# Fitting a minibinder to a streptococcal RelE/StbE toxin

How do you hold on to a surface that mixes charged side chains, oily patches and exposed backbone? Each calls for different chemistry, and any polar group you cover gives up water and needs a new partner. That is the problem posed by our target, a RelE/StbE family addiction module toxin from Streptococcus.

Here is the target: MDYKVRFTEQARQDLDDIFIYYSTEFSENIAKKVITRLQQTSNLLMFSPEGGINFDHKIGYSLYQGNSLRMIVSKQYLLFYLIHEKEVHILRIINSRTDYLNQLDHLFQHIQD

And here is our starting binder, 76 residues long: SEEELEELHRAYNRLLDLIEDKADADAKRNGPDSPRVKELEALGDRLVAEFAQALKDGDYDAAAEIVRRHDALARQ

Structure prediction before any mutation:
């Protein structure tokens, strides 16, 4: 049985920001390729959401009590998600080259399912 | 297991990176329409489609073999 992959409002904004960055700095065609690969990566979670890295184990504490935050990698981007029943909720798409490990509380603050 | 599935996803993602990097390098040298670039782009497209289908089928042995076969082809 397949999982439904859903993007939160913040994750959709993250995608929009990525598209705008690449379309402005390079071209619309390059931006579309970047978004396509992110979407292809997220689509794998329909079938195997347990294949992502358990991020709580990686950092040694839990950001979402009762549900482990997971992540999957696409190039320099980290797609952070939670699994709830038969849905995968993509919470954020974060550039791994930023100082994100020092900003975790801020980055995940006020994100709604 | 979750560890084995995580390693499979990691291997798949690294292989896609390799294919894209090789295609980009060849396009800079020979242009985006070169036969090698077209071949690498087709390989990547097939990898994406076949890997996703194997995961949908729950056939993780097939998914691993798909990665191994495409990796060998990408390195030729």
């Amino acid at each position: 049985m397949d999982y439904k992959v859903r993007f939160t409002e913040q994750a959709r904004q993250d995608l929009d920001d990525i598209f705008i960055y690449y379309s402005t700095e390079f071209s619309e065609n390059i931006a579309k390729k970047v978004i396509t690969r992110l979407q292809q990566t997220s689509n794998l979670l329909m079938f195997s959401p347990e294949g992502g890295i358990n991020f709580d184990h990686k950092i040694g504490y839990s950001l979402y009590q009762g549900n482990s935050l997971r992540m999957i990698v696409s190039k320099q981007y980290l797609l952070f998600y939670l699994i709830h029943e038969k849905e995968v909720h993509i919470l954020r798409i974060i550039n791994s080259r930023t100082d994100y490990l020092n900003q975790l509380d801020h980055l995940f603050q006020h994100i709604q399912d | 297991s979750e560890e084995e599935l995580e390693e499979l996803h990691r291997a798949y993602n690294r292989l896609l990176d390799l294919i894209e990097d090789k295609a980009d390098a060849d396009a800079k040298r020979n242009g985006p329409d070169s036969p090698r670039v077209k071949e690498l782009e087709a390989l990547g497209d097939r990898l994406v489609a076949e890997f996703a289908q194997a995961l949908k089928d729950g056939d993780y042995d097939a998914a691993a073999e798909i990665v191994r076969r495409h990796d060998a082809l990408a390195r030729q």

The binder meets the toxin with two helices, and we'll compare each variant with the best design so far. Every structure and binding effect I describe is computed, and none is measured.

## N13D

If I had to sum up the prediction for N13D in a word, it'd be better. On the binder's first helix, Asn13 hydrogen-bonds to the target's Arg37 and Val73 backbone. Aspartate makes both a salt bridge and a backbone hydrogen bond with Arg37, rests against Val73 and Ser74, and hydrogen-bonds to the Lys75 backbone. Adding negative charge without bulk probably suits this basic patch. We carry it forward.

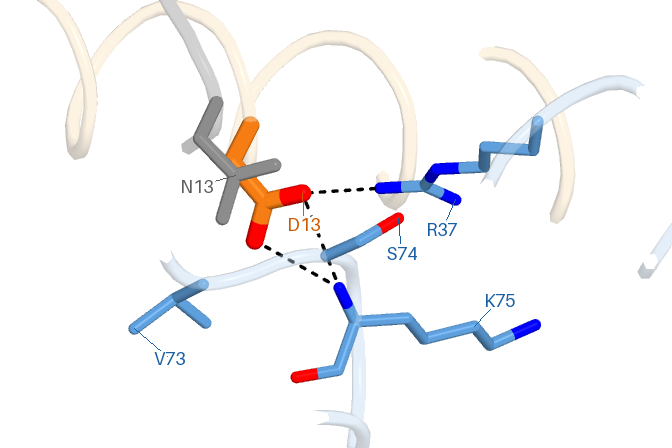
N13D, with the old side chain gray, the new one orange, and target residues Arg37, Val73, Ser74 and Lys75 blue. Dashes in these pictures mark polar contacts in a single prediction; only those that persist from model to model count as bonds in the text.

## Y12V

When you put Y12V into the binder, predicted affinity holds. Tyr12 lies against the target's Leu44, whereas the shorter valine makes no lasting contact. That suggests the ring contributes little, though without a gain we keep tyrosine.

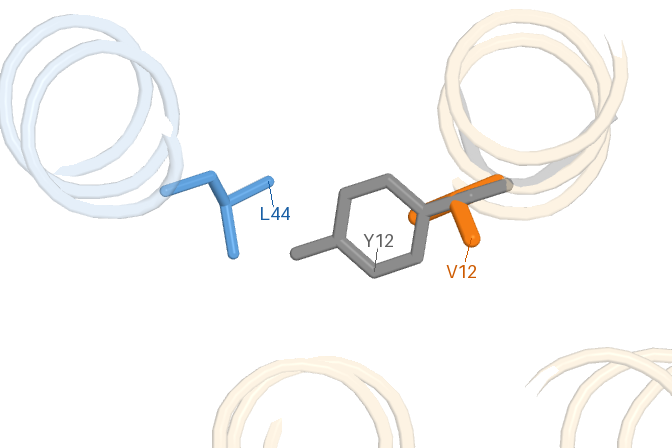
Y12V beside the target's Leu44.

## E20M

For the E20M variant, we'd expect binding far weaker than that of the best design so far. Glu20, farther along the first helix, forms salt bridges with the target's Arg37 and Lys75. Methionine still touches Arg37 but cannot pair with either charge. The binder also shifts, and its distant Glu2 loses a salt bridge to the target's Arg70, so the acid at 20 may help position the whole helix.

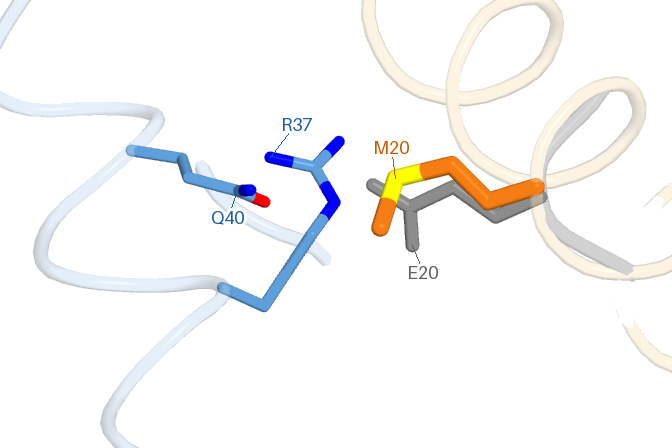
E20M near the target's Arg37 and Gln40, with the old binder overlaid on the new pose.

## E6F and K56V

A note on E6F with K56V: predicted binding goes down sharply. Glu6 touches the target's Ile53, while Lys56, on the binder's second helix, touches the target's Phe47. With both replaced, the binder cannot be placed reliably, so contacts can't explain the loss or tell us which mutation is responsible.

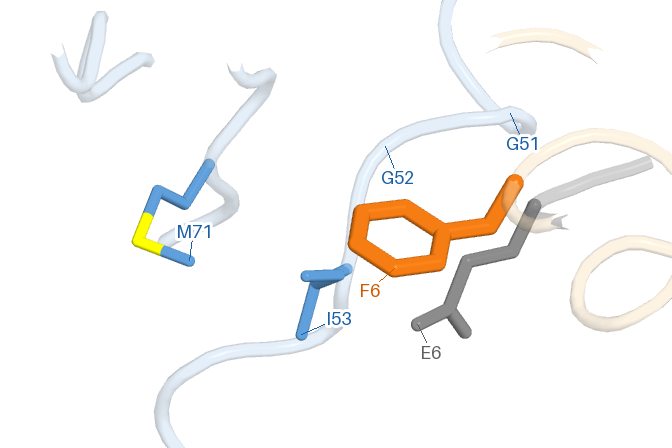
E6F overlaid on the earlier design's pose, near target residues Gly51, Gly52, Ile53 and Met71.

## D13L

With D13L, the modelled binder holds the target less firmly. Leucine finds oily partners in the target's Leu44 and Ile72, but gives up aspartate's salt bridge and hydrogen bonds around Arg37 and Lys75. Apparently the new packing doesn't repay that loss.

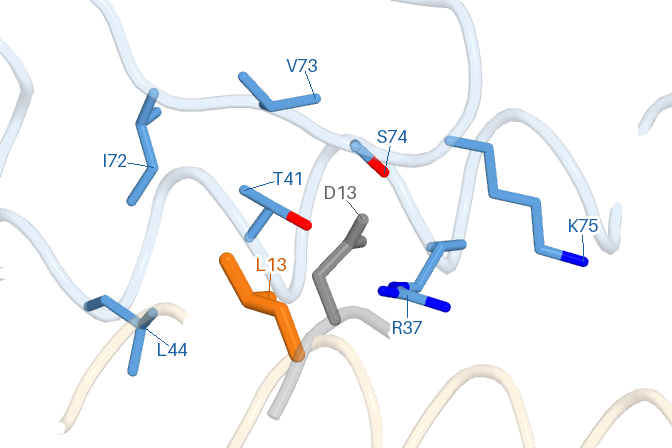
D13L among target residues including Arg37, Leu44, Ile72 and Lys75.

## R10I and D13W

The variant with R10I and D13W is predicted to leave this binder far less able to bind. Ile10 settles against the target's Ile53, which Arg10 only grazes, and Trp13 covers the target's Ile53, Ile72 and Val73. Aspartate's polar network is gone again, a plausible cause, although we can't separate the two mutations.

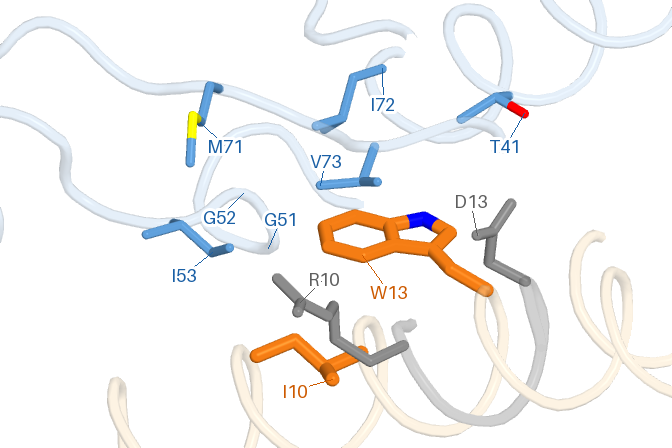
R10I and D13W with target residues including Ile53, Ile72 and Val73.

## D17E

In a word, the forecast for D17E is neutral. Asp17, on the first helix, bridges to the target's Arg37 and touches Lys75. The longer glutamate keeps only the Lys75 contact, and the binder's Glu20 loses its bridge to that lysine. So not every salt bridge here seems essential. Asp17 stays.

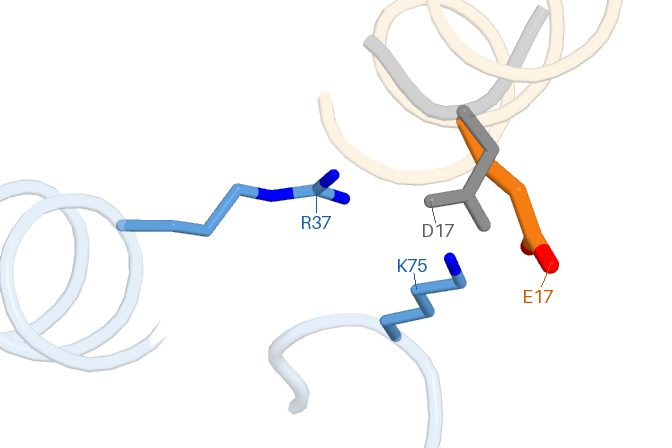
D17E with the target's Arg37 and Lys75.

## E20D

Put E20D into the binder, and computed affinity holds steady. The shorter acid keeps the salt bridge to the target's Arg37, while losing the packing against it and the bridge to Lys75. Set beside methionine, this suggests that charge matters more than reach. We retain Glu20.

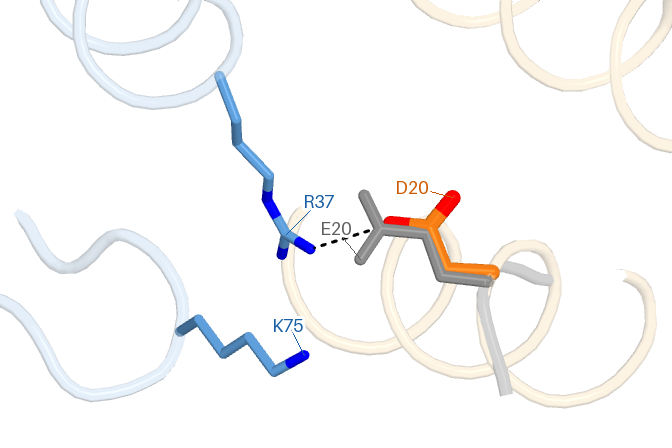
E20D with the target's Arg37 and Lys75.

## D17T

For D17T, we'd expect stronger binding than in the best design so far. Threonine trades the salt bridge to the target's Arg37 for a hydrogen bond and still touches Lys75. Why would that help? The binder's Asp13 and Glu20 already pair with Arg37, so a neutral partner may ease crowding among negative charges. We carry Thr17 forward.

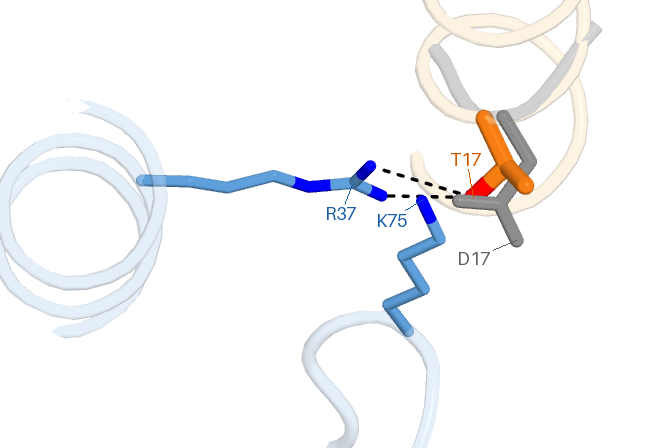
D17T with the target's Arg37 and Lys75.

## H9Y

A note on H9Y: predicted binding stays put. Either ring fits against the target's Leu44, Gly51 and Ile72. Histidine hydrogen-bonds to Ser48, and tyrosine to that residue's backbone. The binder's Tyr60 also gains a bond to Ser48, with no evident benefit, so His9 remains.

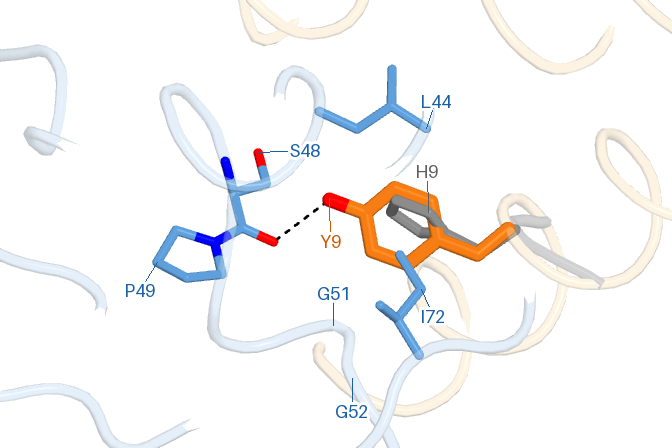
H9Y among target residues including Leu44, Ser48, Gly51 and Ile72.

## D13P

With D13P, the binder is expected to hold the target far less firmly. Proline keeps the backbone hydrogen bond with the target's Arg37 and the Val73 contact, but loses the salt bridge and the Lys75 bond. The binder's Glu6 and His9 lose packing too, perhaps because proline, lacking an amide hydrogen, disturbs their helix.

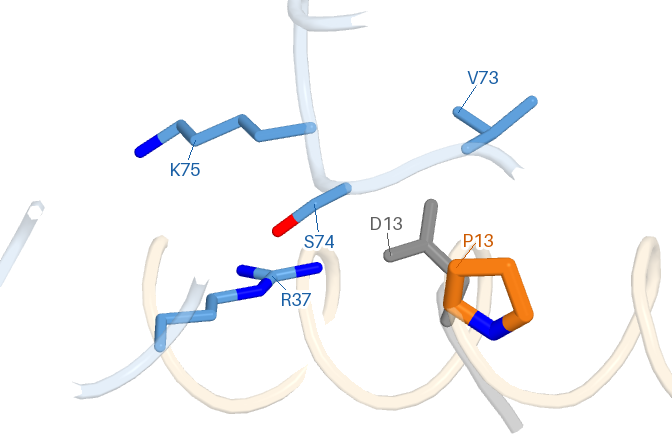
D13P with the target's Arg37, Val73, Ser74 and Lys75.

## K56R

The K56R variant is predicted to leave this binder about as able to bind as before. Arginine preserves lysine's contact with the target's Phe47 and adds a salt bridge to Asp2, on a target loop. Competition from water may make that pair worth little. We keep lysine.

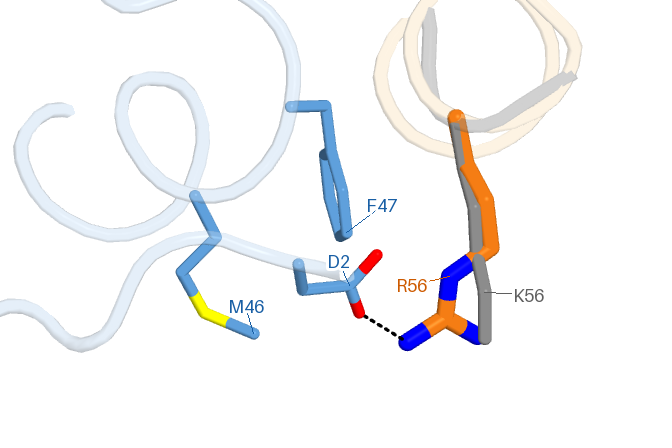
K56R with the target's Asp2, Met46 and Phe47.

## E6R and T17D

My one word for E6R with T17D, as computed, would be worse. Arg6 extends glutamate's Ile53 contact to the target's Gly51 and Gly52, but brings positive charge near its Arg70. Asp17 restores the bridge to the target's Arg37 and loses the Lys75 contact. Since this undoes an earlier gain, we can't assume that repulsion at position 6 is to blame.

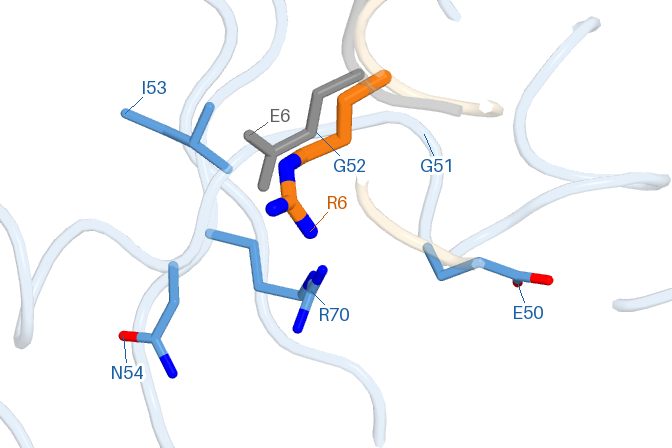
E6R near target residues including Gly51, Gly52, Ile53 and Arg70.

## Y12R and E20L

When you put in Y12R and E20L, predicted affinity falls steeply. They replace the ring touching the target's Leu44 and an acid paired with its Arg37, and no dependable bound arrangement emerges. Losing that acid would fit the methionine result, but Arg12 may contribute as well.

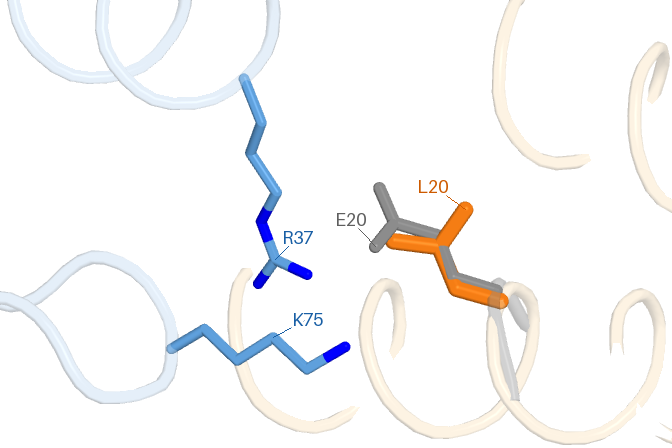
E20L overlaid on the earlier design's pose, beside the target's Arg37 and Lys75.

## E6Q and L15T

For E6Q with L15T, we'd expect stronger binding. Gln6 keeps glutamate's contact with the target's Ile53, adds Gly51 and Gly52, and hydrogen-bonds to the backbone of Glu50 and Gly52. Unlike glutamate, its amide can donate to backbone carbonyls. Neither leucine nor threonine at 15 steadily touches the target, which makes Gln6 the likelier cause, though no variant isolates it. Both go forward.

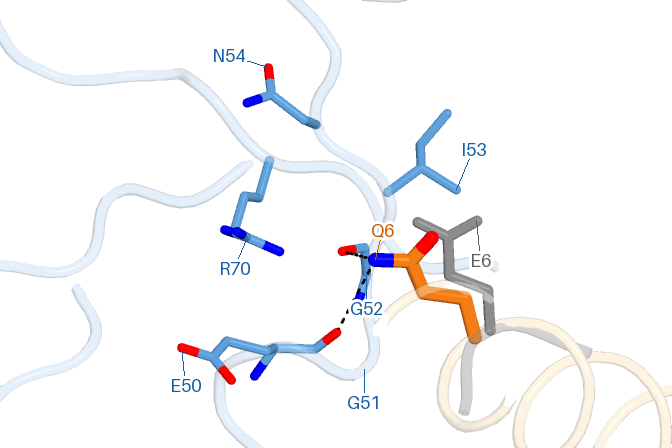
E6Q near target residues including Glu50, Gly51, Gly52 and Ile53.

## L16Y

A note on L16Y: modelled binding stays where it is. Tyrosine leans on the target's Arg37, as leucine does, and adds a hydrogen bond to Gln40. That bond may merely replace one to water. Leu16 stays.

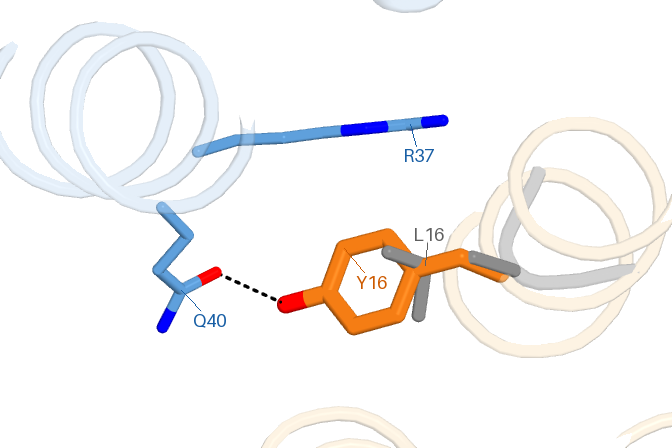
L16Y with the target's Arg37 and Gln40.

## What this target wants

The best design overall carries E6Q, N13D, L15T and D17T, and is predicted to bind far better than the start.

Here is its sequence: SEEELQELHRAYDRTLTLIEDKADADAKRNGPDSPRVKELEALGDRLVAEFAQALKDGDYDAAAEIVRRHDALARQ

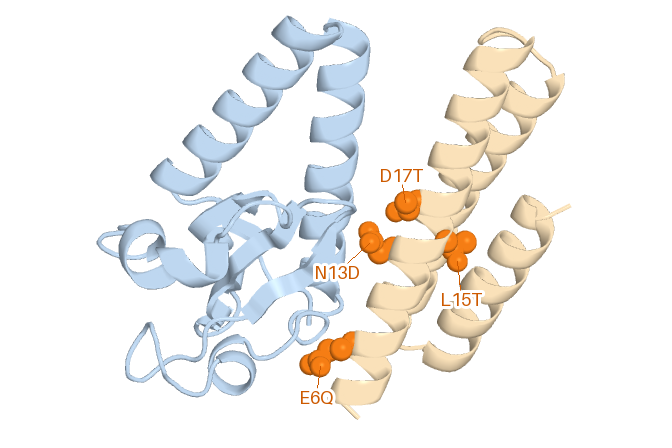
The final complex, with the target pale blue, the binder pale orange, and side chains that differ from the start as orange spheres.

So what do the predictions favor? Facing the target's Arg37 and Lys75, they favor aspartate at binder position 13, an acid at 20, and a small, neutral hydrogen-bonding residue, threonine, at 17. Along the target loop from Glu50 to Ile53, they favor glutamine at binder position 6, at least alongside Thr15.

Between those sites, either histidine or tyrosine serves at binder position 9. The binder's Tyr12, Phe51 and Leu55 cover the target's Leu44, although the first seems dispensable and the other two are untested. Lysine or arginine at 56 suits the target's Phe47.

The predictions argue against hydrophobic residues or proline at 13, and against trading the acid at 20 for an oily side chain. Nor do they reward every added bond: those from positions 16 and 56 bring no clear gain. What appears to count is where each charge and hydrogen bond sits.